# Editing a minibinder against an AcrR family regulator

The target was an AcrR family transcriptional regulator from Microbacteriaceae.

Target sequence: MHYVTNSATPSTREQRREKTAARLTTASRRLTAERGLSGFTVEELCSEVGVSRRTFFNYFPSKEEAVLGVDEADEGQRLAERFLALGSRGWPAVIDDLVDLAREHVRTDDLGLAERADLHAAIMREPRLLARFLGQTQDRERGLIELVALREGVGTDDPRARTAVHIVFVLLRDASDRILAHGAVEEFDRALTASLDAARAVLAPSPSRKDTP

Starting minibinder sequence: SDEIEEFDELFSTFSPEELDTVRRYLSFLRKLFKRFFRAQAKENGSGELTPEQQEMLDFMRQLKRILDEAMNR

All structures and binding effects described here were computed, not measured.

## 1. L10E

With L10E, predicted binding was weaker than for the starting design. Leu10, in the binder's first helix, had rested against target Pro127, and the glutamate variant could not be placed reliably on the target. A charged carboxylate was probably a poor partner for the nonpolar proline ring. The starting sequence remained the working design.

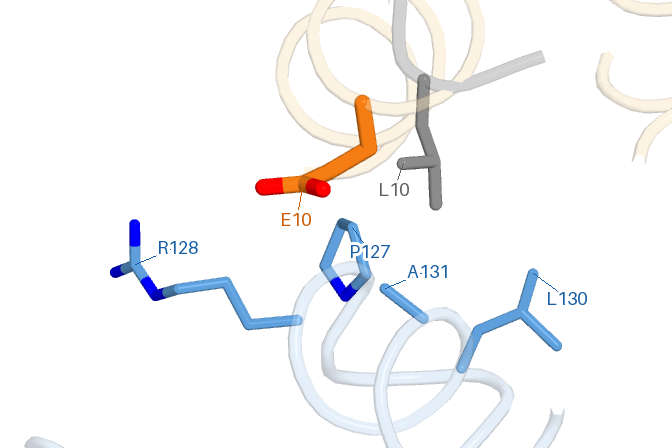
L10E beside target Pro127, Arg128, Leu130 and Ala131, with the old side chain in gray, the new one in orange and target residues in blue. In every panel, a dashed line is a polar contact in that particular model; the text follows the consensus of the predictions, so the two can differ.

## 2. F33M

The predicted effect of F33M was negative, and the edit was dropped. Phe33, in the binder's second helix, had covered target Ala117, His120 and Ala121. No dependable complex emerged with methionine. Small alanines leave a shallow surface on a helix, which a broad, rigid ring may have covered better than a flexible chain.

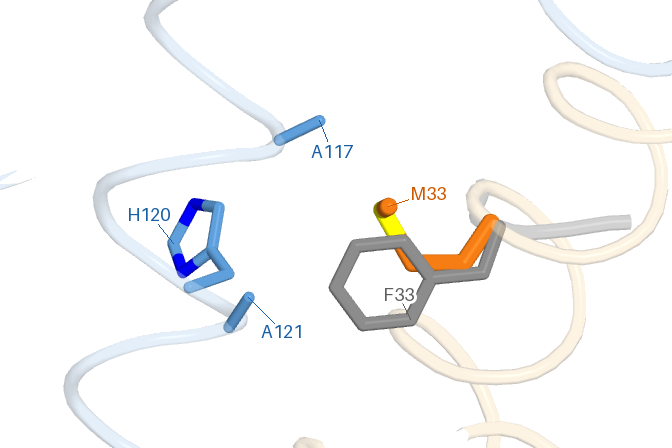
F33M overlaid on the earlier design's pose, near target Ala117, His120 and Ala121.

## 3. F28M

F28M was predicted to diminish binding sharply and was not kept. Phe28, also in the binder's second helix, had leaned on target Leu180, whereas the variant's placement was uncertain. Methionine is hydrophobic too, so the loss suggested a need for the shape or rigidity of a ring.

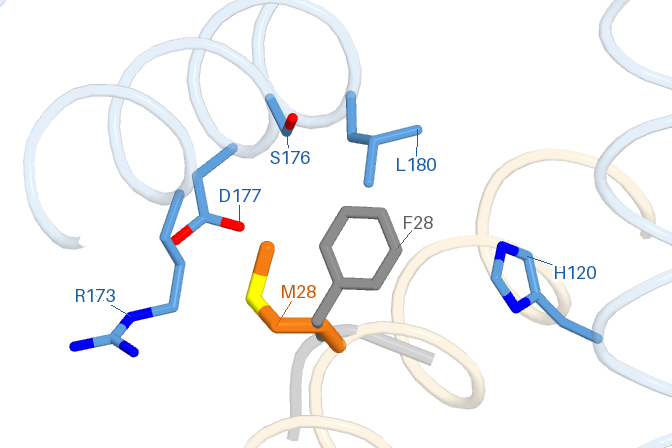
F28M superimposed on the earlier pose, with target His120, Arg173, Ser176, Asp177 and Leu180.

## 4. F7H

Predicted binding was much weaker with F7H, so phenylalanine stayed. From the binder's first helix, Phe7 had reached a nonpolar patch formed by target Met124, Pro127 and Leu130. The variant had no trustworthy bound arrangement. Histidine retained a ring, but a smaller and more polar one that was probably costly to bury there.

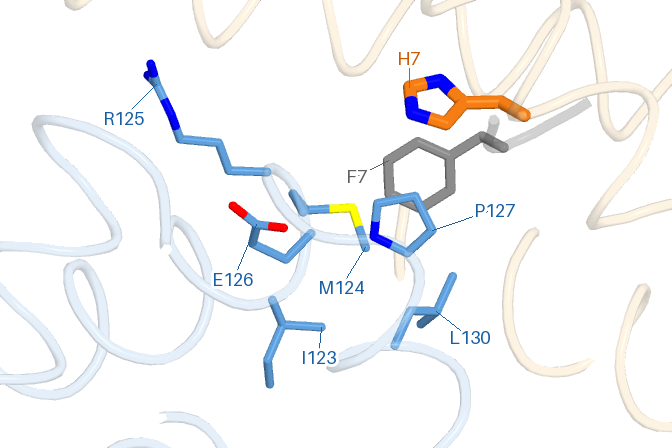
F7H laid onto the earlier pose, among target residues including Met124, Pro127 and Leu130.

## 5. F28Q

F28Q had a strongly negative predicted effect and was discarded. It removed the binder ring that had met target Leu180, and glutamine's own contacts could not be established. Both a nonpolar and a polar flexible chain had now fared badly here, which pointed to loss of the ring as the shared cause.

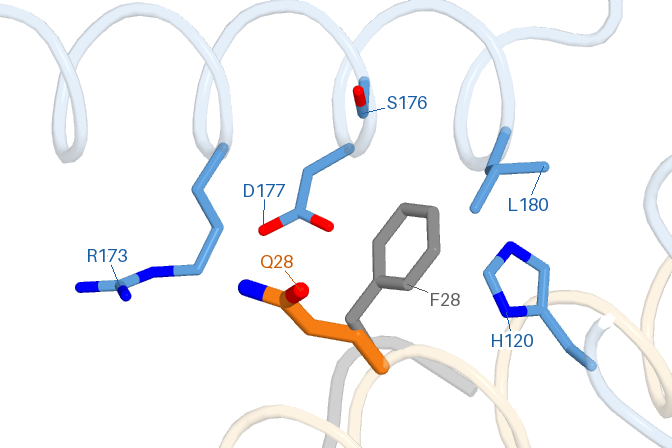
F28Q overlaid on the earlier pose, near target His120, Ser176, Asp177 and Leu180.

## 6. E3A+E6L+R35T

E3A+E6L+R35T left predicted binding essentially unchanged, and none of these edits was carried forward. In the binder's first helix, Glu3 had only grazed target Arg125, while Ala3 grazed both Arg125 and Pro127. Binder Leu6 settled against target Pro127, which Glu6 had scarcely reached.

In the second helix, binder Arg35 had touched target Leu180 and Gly183 and hydrogen-bonded to the Leu180 backbone. Thr35 kept only the packing against Leu180. The added nonpolar contact may have offset these losses, or each edit may have mattered little.

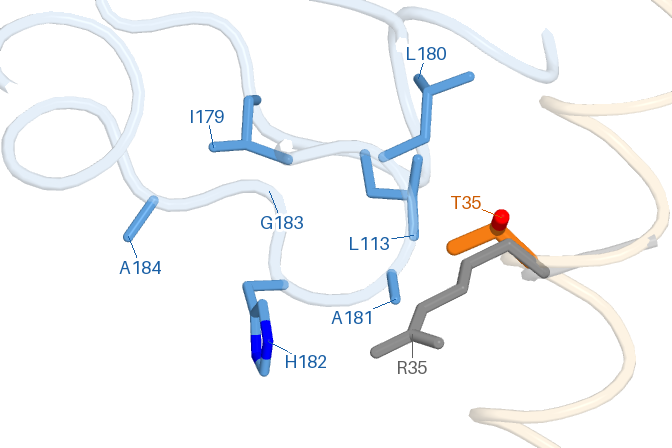
R35T with nearby target residues, including Leu113, Leu180 and Gly183.

## 7. E3D+L10F+L29F

Together, E3D+L10F+L29F were predicted to diminish binding greatly, and the working design stood. Binder Glu3 had brushed target Arg125, Leu10 had met target Pro127, and Leu29, in the second helix, had fitted against target His120 and Met124. The variant gave no reliable complex. Either phenylalanine might have crowded a site suited to leucine, but the three edits could not be judged separately.

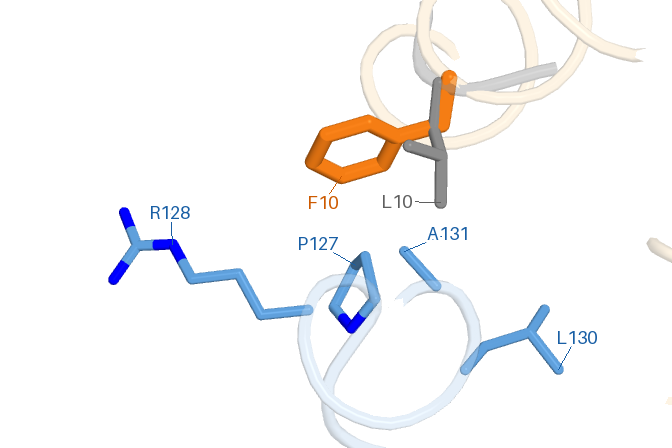
L10F beside target Pro127, Arg128, Leu130 and Ala131.

## 8. F28Y

Predicted binding was stronger with F28Y, and this variant became the working design. Binder Phe28 had lain against target Leu180, whereas Tyr28 made only a glancing contact with target Ser176. These contacts did not explain the gain. Still, the result fitted the preference for a ring suggested by methionine and glutamine, and a hydroxyl may have suited the polar surroundings.

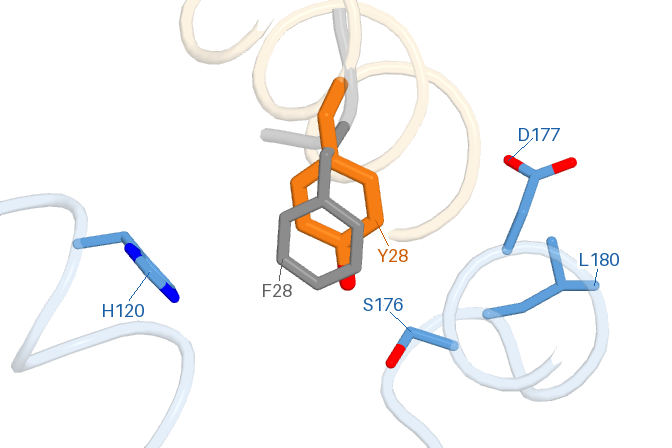
F28Y with target His120, Ser176, Asp177 and Leu180.

## 9. L26I

Against the new working design, L26I had a large negative predicted effect and was set aside. Leu26, in the binder's second helix, had contacted target Met124, and the variant could not be positioned with confidence. Isoleucine matches leucine in size but branches nearer the backbone, which may have disturbed the helix or its fit.

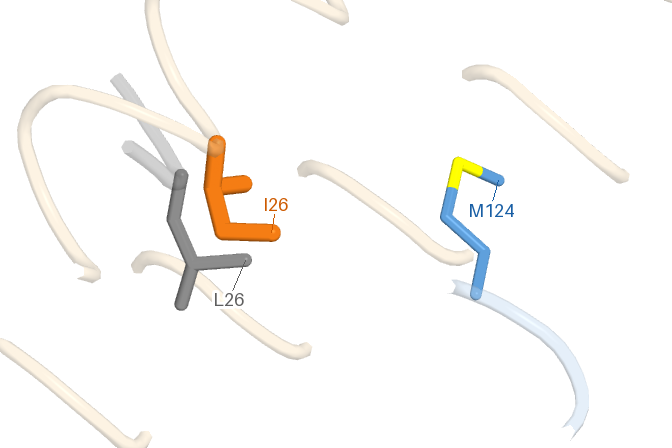
L26I next to target Met124.

## 10. Y25F

Y25F made predicted binding far weaker, so tyrosine was retained. Tyr25, in the binder's second helix, had nestled among target His120, Ile123, Leu130 and Phe133 and formed a hydrogen bond to His120. The variant's contacts were unresolved. Because the edit removed only the hydroxyl, that hydrogen bond appeared important, perhaps for holding the ring in register.

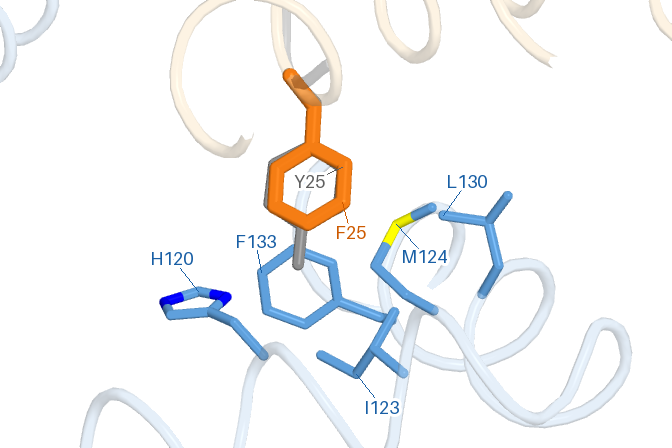
Y25F superimposed on the earlier pose, among target His120, Ile123, Met124, Leu130 and Phe133.

## 11. E18N+L29F+L63T

The predicted effect of E18N+L29F+L63T was strongly negative, and the variant was dropped. In the binder's second helix, Glu18 had skimmed target Gln138 and Leu29 had met target His120 and Met124. Leu63 had reached the same methionine from the third helix. No convincing complex was obtained.

Both variants containing L29F had fared badly, although neither isolated it. Here the smaller, more polar Thr63 could also have weakened the packing around target Met124.

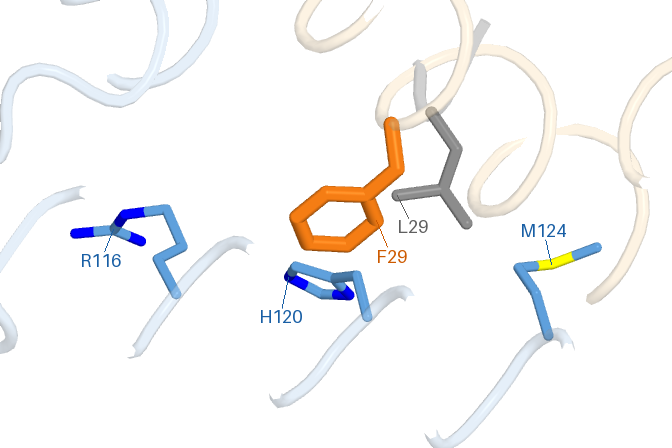
L29F laid onto the earlier pose, near target Arg116, His120 and Met124.

## 12. F7L+V22W+F36L

With F7L+V22W+F36L, predicted binding was much weaker, and the working design was unchanged. Binder Phe7 had covered target Met124, Pro127 and Leu130. In the second helix, Val22 had lightly touched target Leu134, and Phe36 had sat against target Leu113 and Ala117. The variant's binding mode was uncertain. Losing either ring or adding a bulky tryptophan could have been responsible.

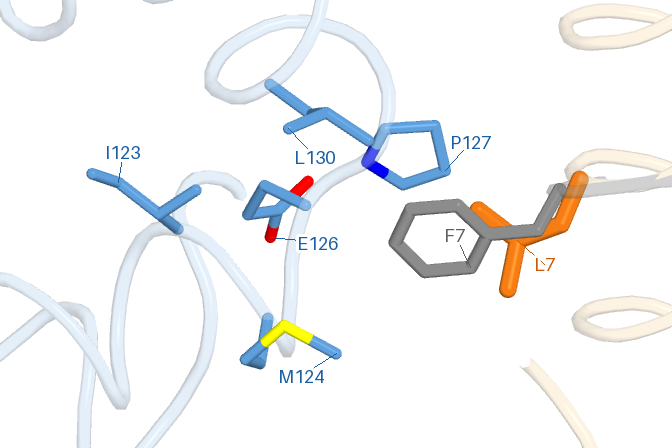
F7L overlaid on the earlier pose, with target residues including Met124, Pro127 and Leu130.

## 13. L32S

L32S was predicted to diminish binding substantially and was not adopted. Leu32, in the binder's second helix, had bridged target His120 and Leu180. The serine variant lacked a dependable placement. A short, polar side chain probably left the space between those residues unfilled.

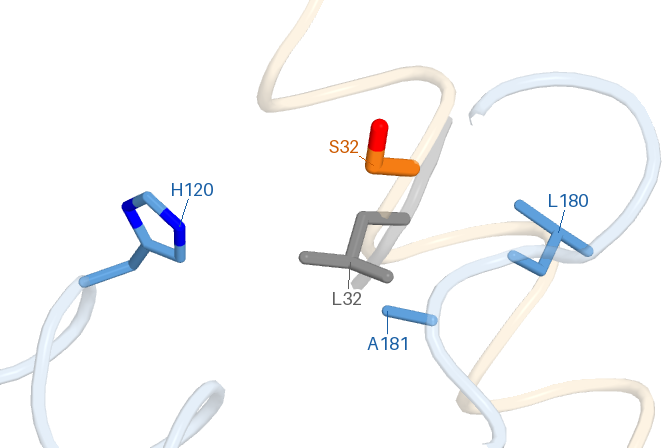
L32S beside target His120, Leu180 and Ala181.

## 14. L32F

L32F was predicted to boost binding greatly, and it joined F28Y in the working design. Where binder Leu32 had touched target His120 and Leu180, Phe32 reached target Leu113, Ala117, Leu180 and Ala181. Elsewhere, binder Phe11 gained a contact with target Leu130. Taken with the serine result, this suggested a roomy hydrophobic site that leucine had only partly filled.

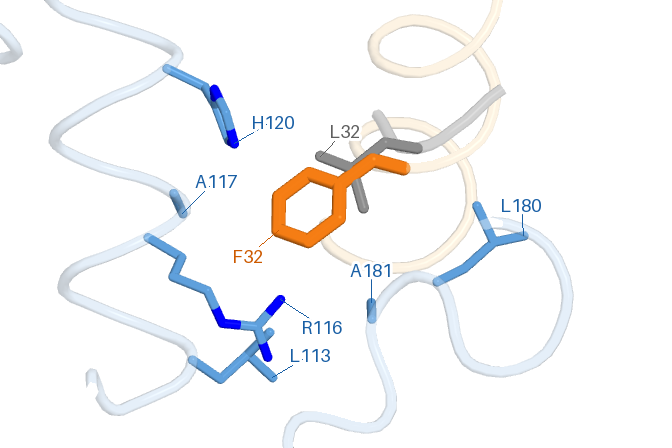
L32F among target Leu113, Arg116, Ala117, His120, Leu180 and Ala181.

## 15. T21L+R35A+F59Y

T21L+R35A+F59Y had a positive predicted effect, and all three edits entered the working design. In the binder's second helix, Leu21 kept threonine's contact with target Leu134 and extended to Gln138, while Ala35 touched target Leu180 as arginine had. In the third helix, Phe59 had hardly reached target Met124, but Tyr59 lay against it and hydrogen-bonded to its backbone.

Other contacts shifted too. Binder Glu3 gained a salt bridge with target Arg125, Tyr28 met target His120, and Phe36 met target Ala114. Binder Arg24, Tyr28 and Lys31 lost their packing against target Arg173, Ser176 and Leu180, respectively. The new hydrogen bond and the longer leucine were plausible contributors, but no single edit could be credited.

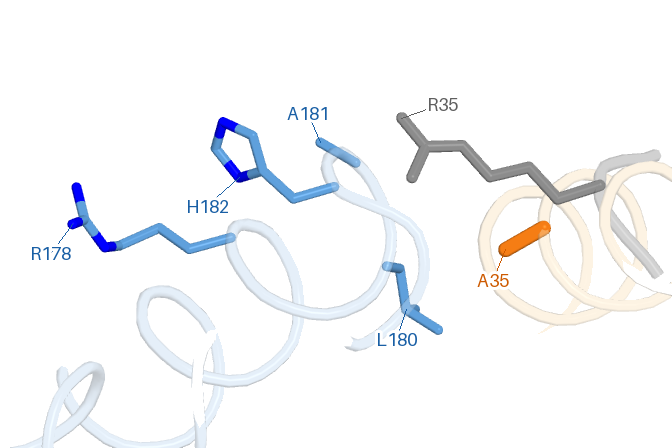
R35A near target Arg178, Leu180, Ala181 and His182.

## 16. K31P

Predicted binding was far weaker with K31P, and lysine was kept. Lys31, in the binder's second helix, had lain against target Asp177 and formed a salt bridge with it. The variant yielded no reliable bound structure. Proline removed the positive charge and probably also distorted the main binding helix, and the two effects could not be separated.

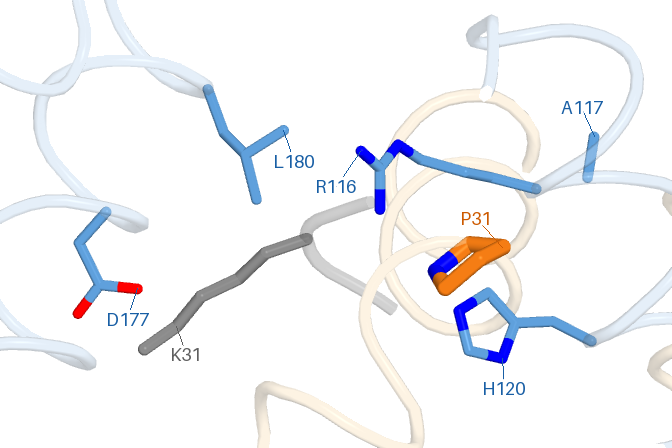
K31P superimposed on the earlier pose, with target residues including His120, Asp177 and Leu180.

## The final design and what the predictions favored

The best design carried T21L+F28Y+L32F+R35A+F59Y. Its predicted binding was far stronger than that of the starting design, and its interface was modelled with confidence.

Final sequence: SDEIEEFDELFSTFSPEELDLVRRYLSYLRKFFKAFFRAQAKENGSGELTPEQQEMLDYMRQLKRILDEAMNR

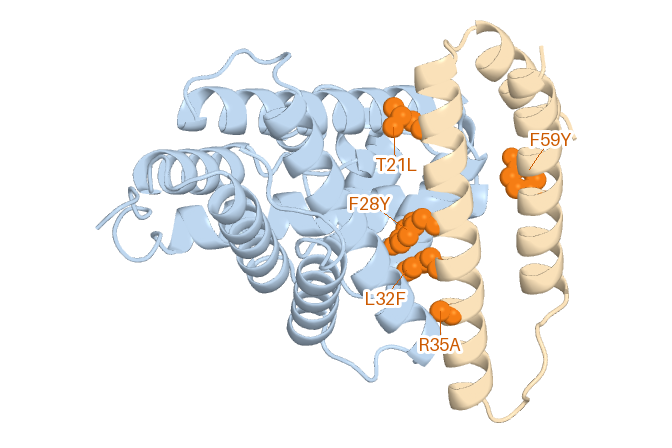
The whole final complex, with the target in pale blue, the binder in pale orange and side chains that differ from the start as orange spheres.

The predictions favored a largely hydrophobic binder face, rich in aromatic rings and centered on target His120 and Met124. The binder's second helix carried most of it. Position 25 did best with tyrosine, hydrogen-bonded to target His120. Position 28 favored a ring, with tyrosine ahead of phenylalanine. Phenylalanine was preferred at position 32, spanning target Leu113, Ala117 and Leu180, and at position 33, over target Ala117 and Ala121.

Around this core, the predictions favored nonpolar binder Phe7 and Leu10 against target Pro127, and leucine over isoleucine at position 26. Binder Leu21, Ala35 and Tyr59 were supported only as a group, and Leu29 and Phe36 made contacts but were never edited alone. Binder Glu3 and Lys31 supplied opposite charges for target Arg125 and Asp177, although the value of those salt bridges was not isolated.

The predictions disfavored polar replacements at binder positions 7, 10 and 32, flexible chains in place of the rings at 28 and 33, removal of the Tyr25 hydroxyl, and proline at position 31 in the main binding helix.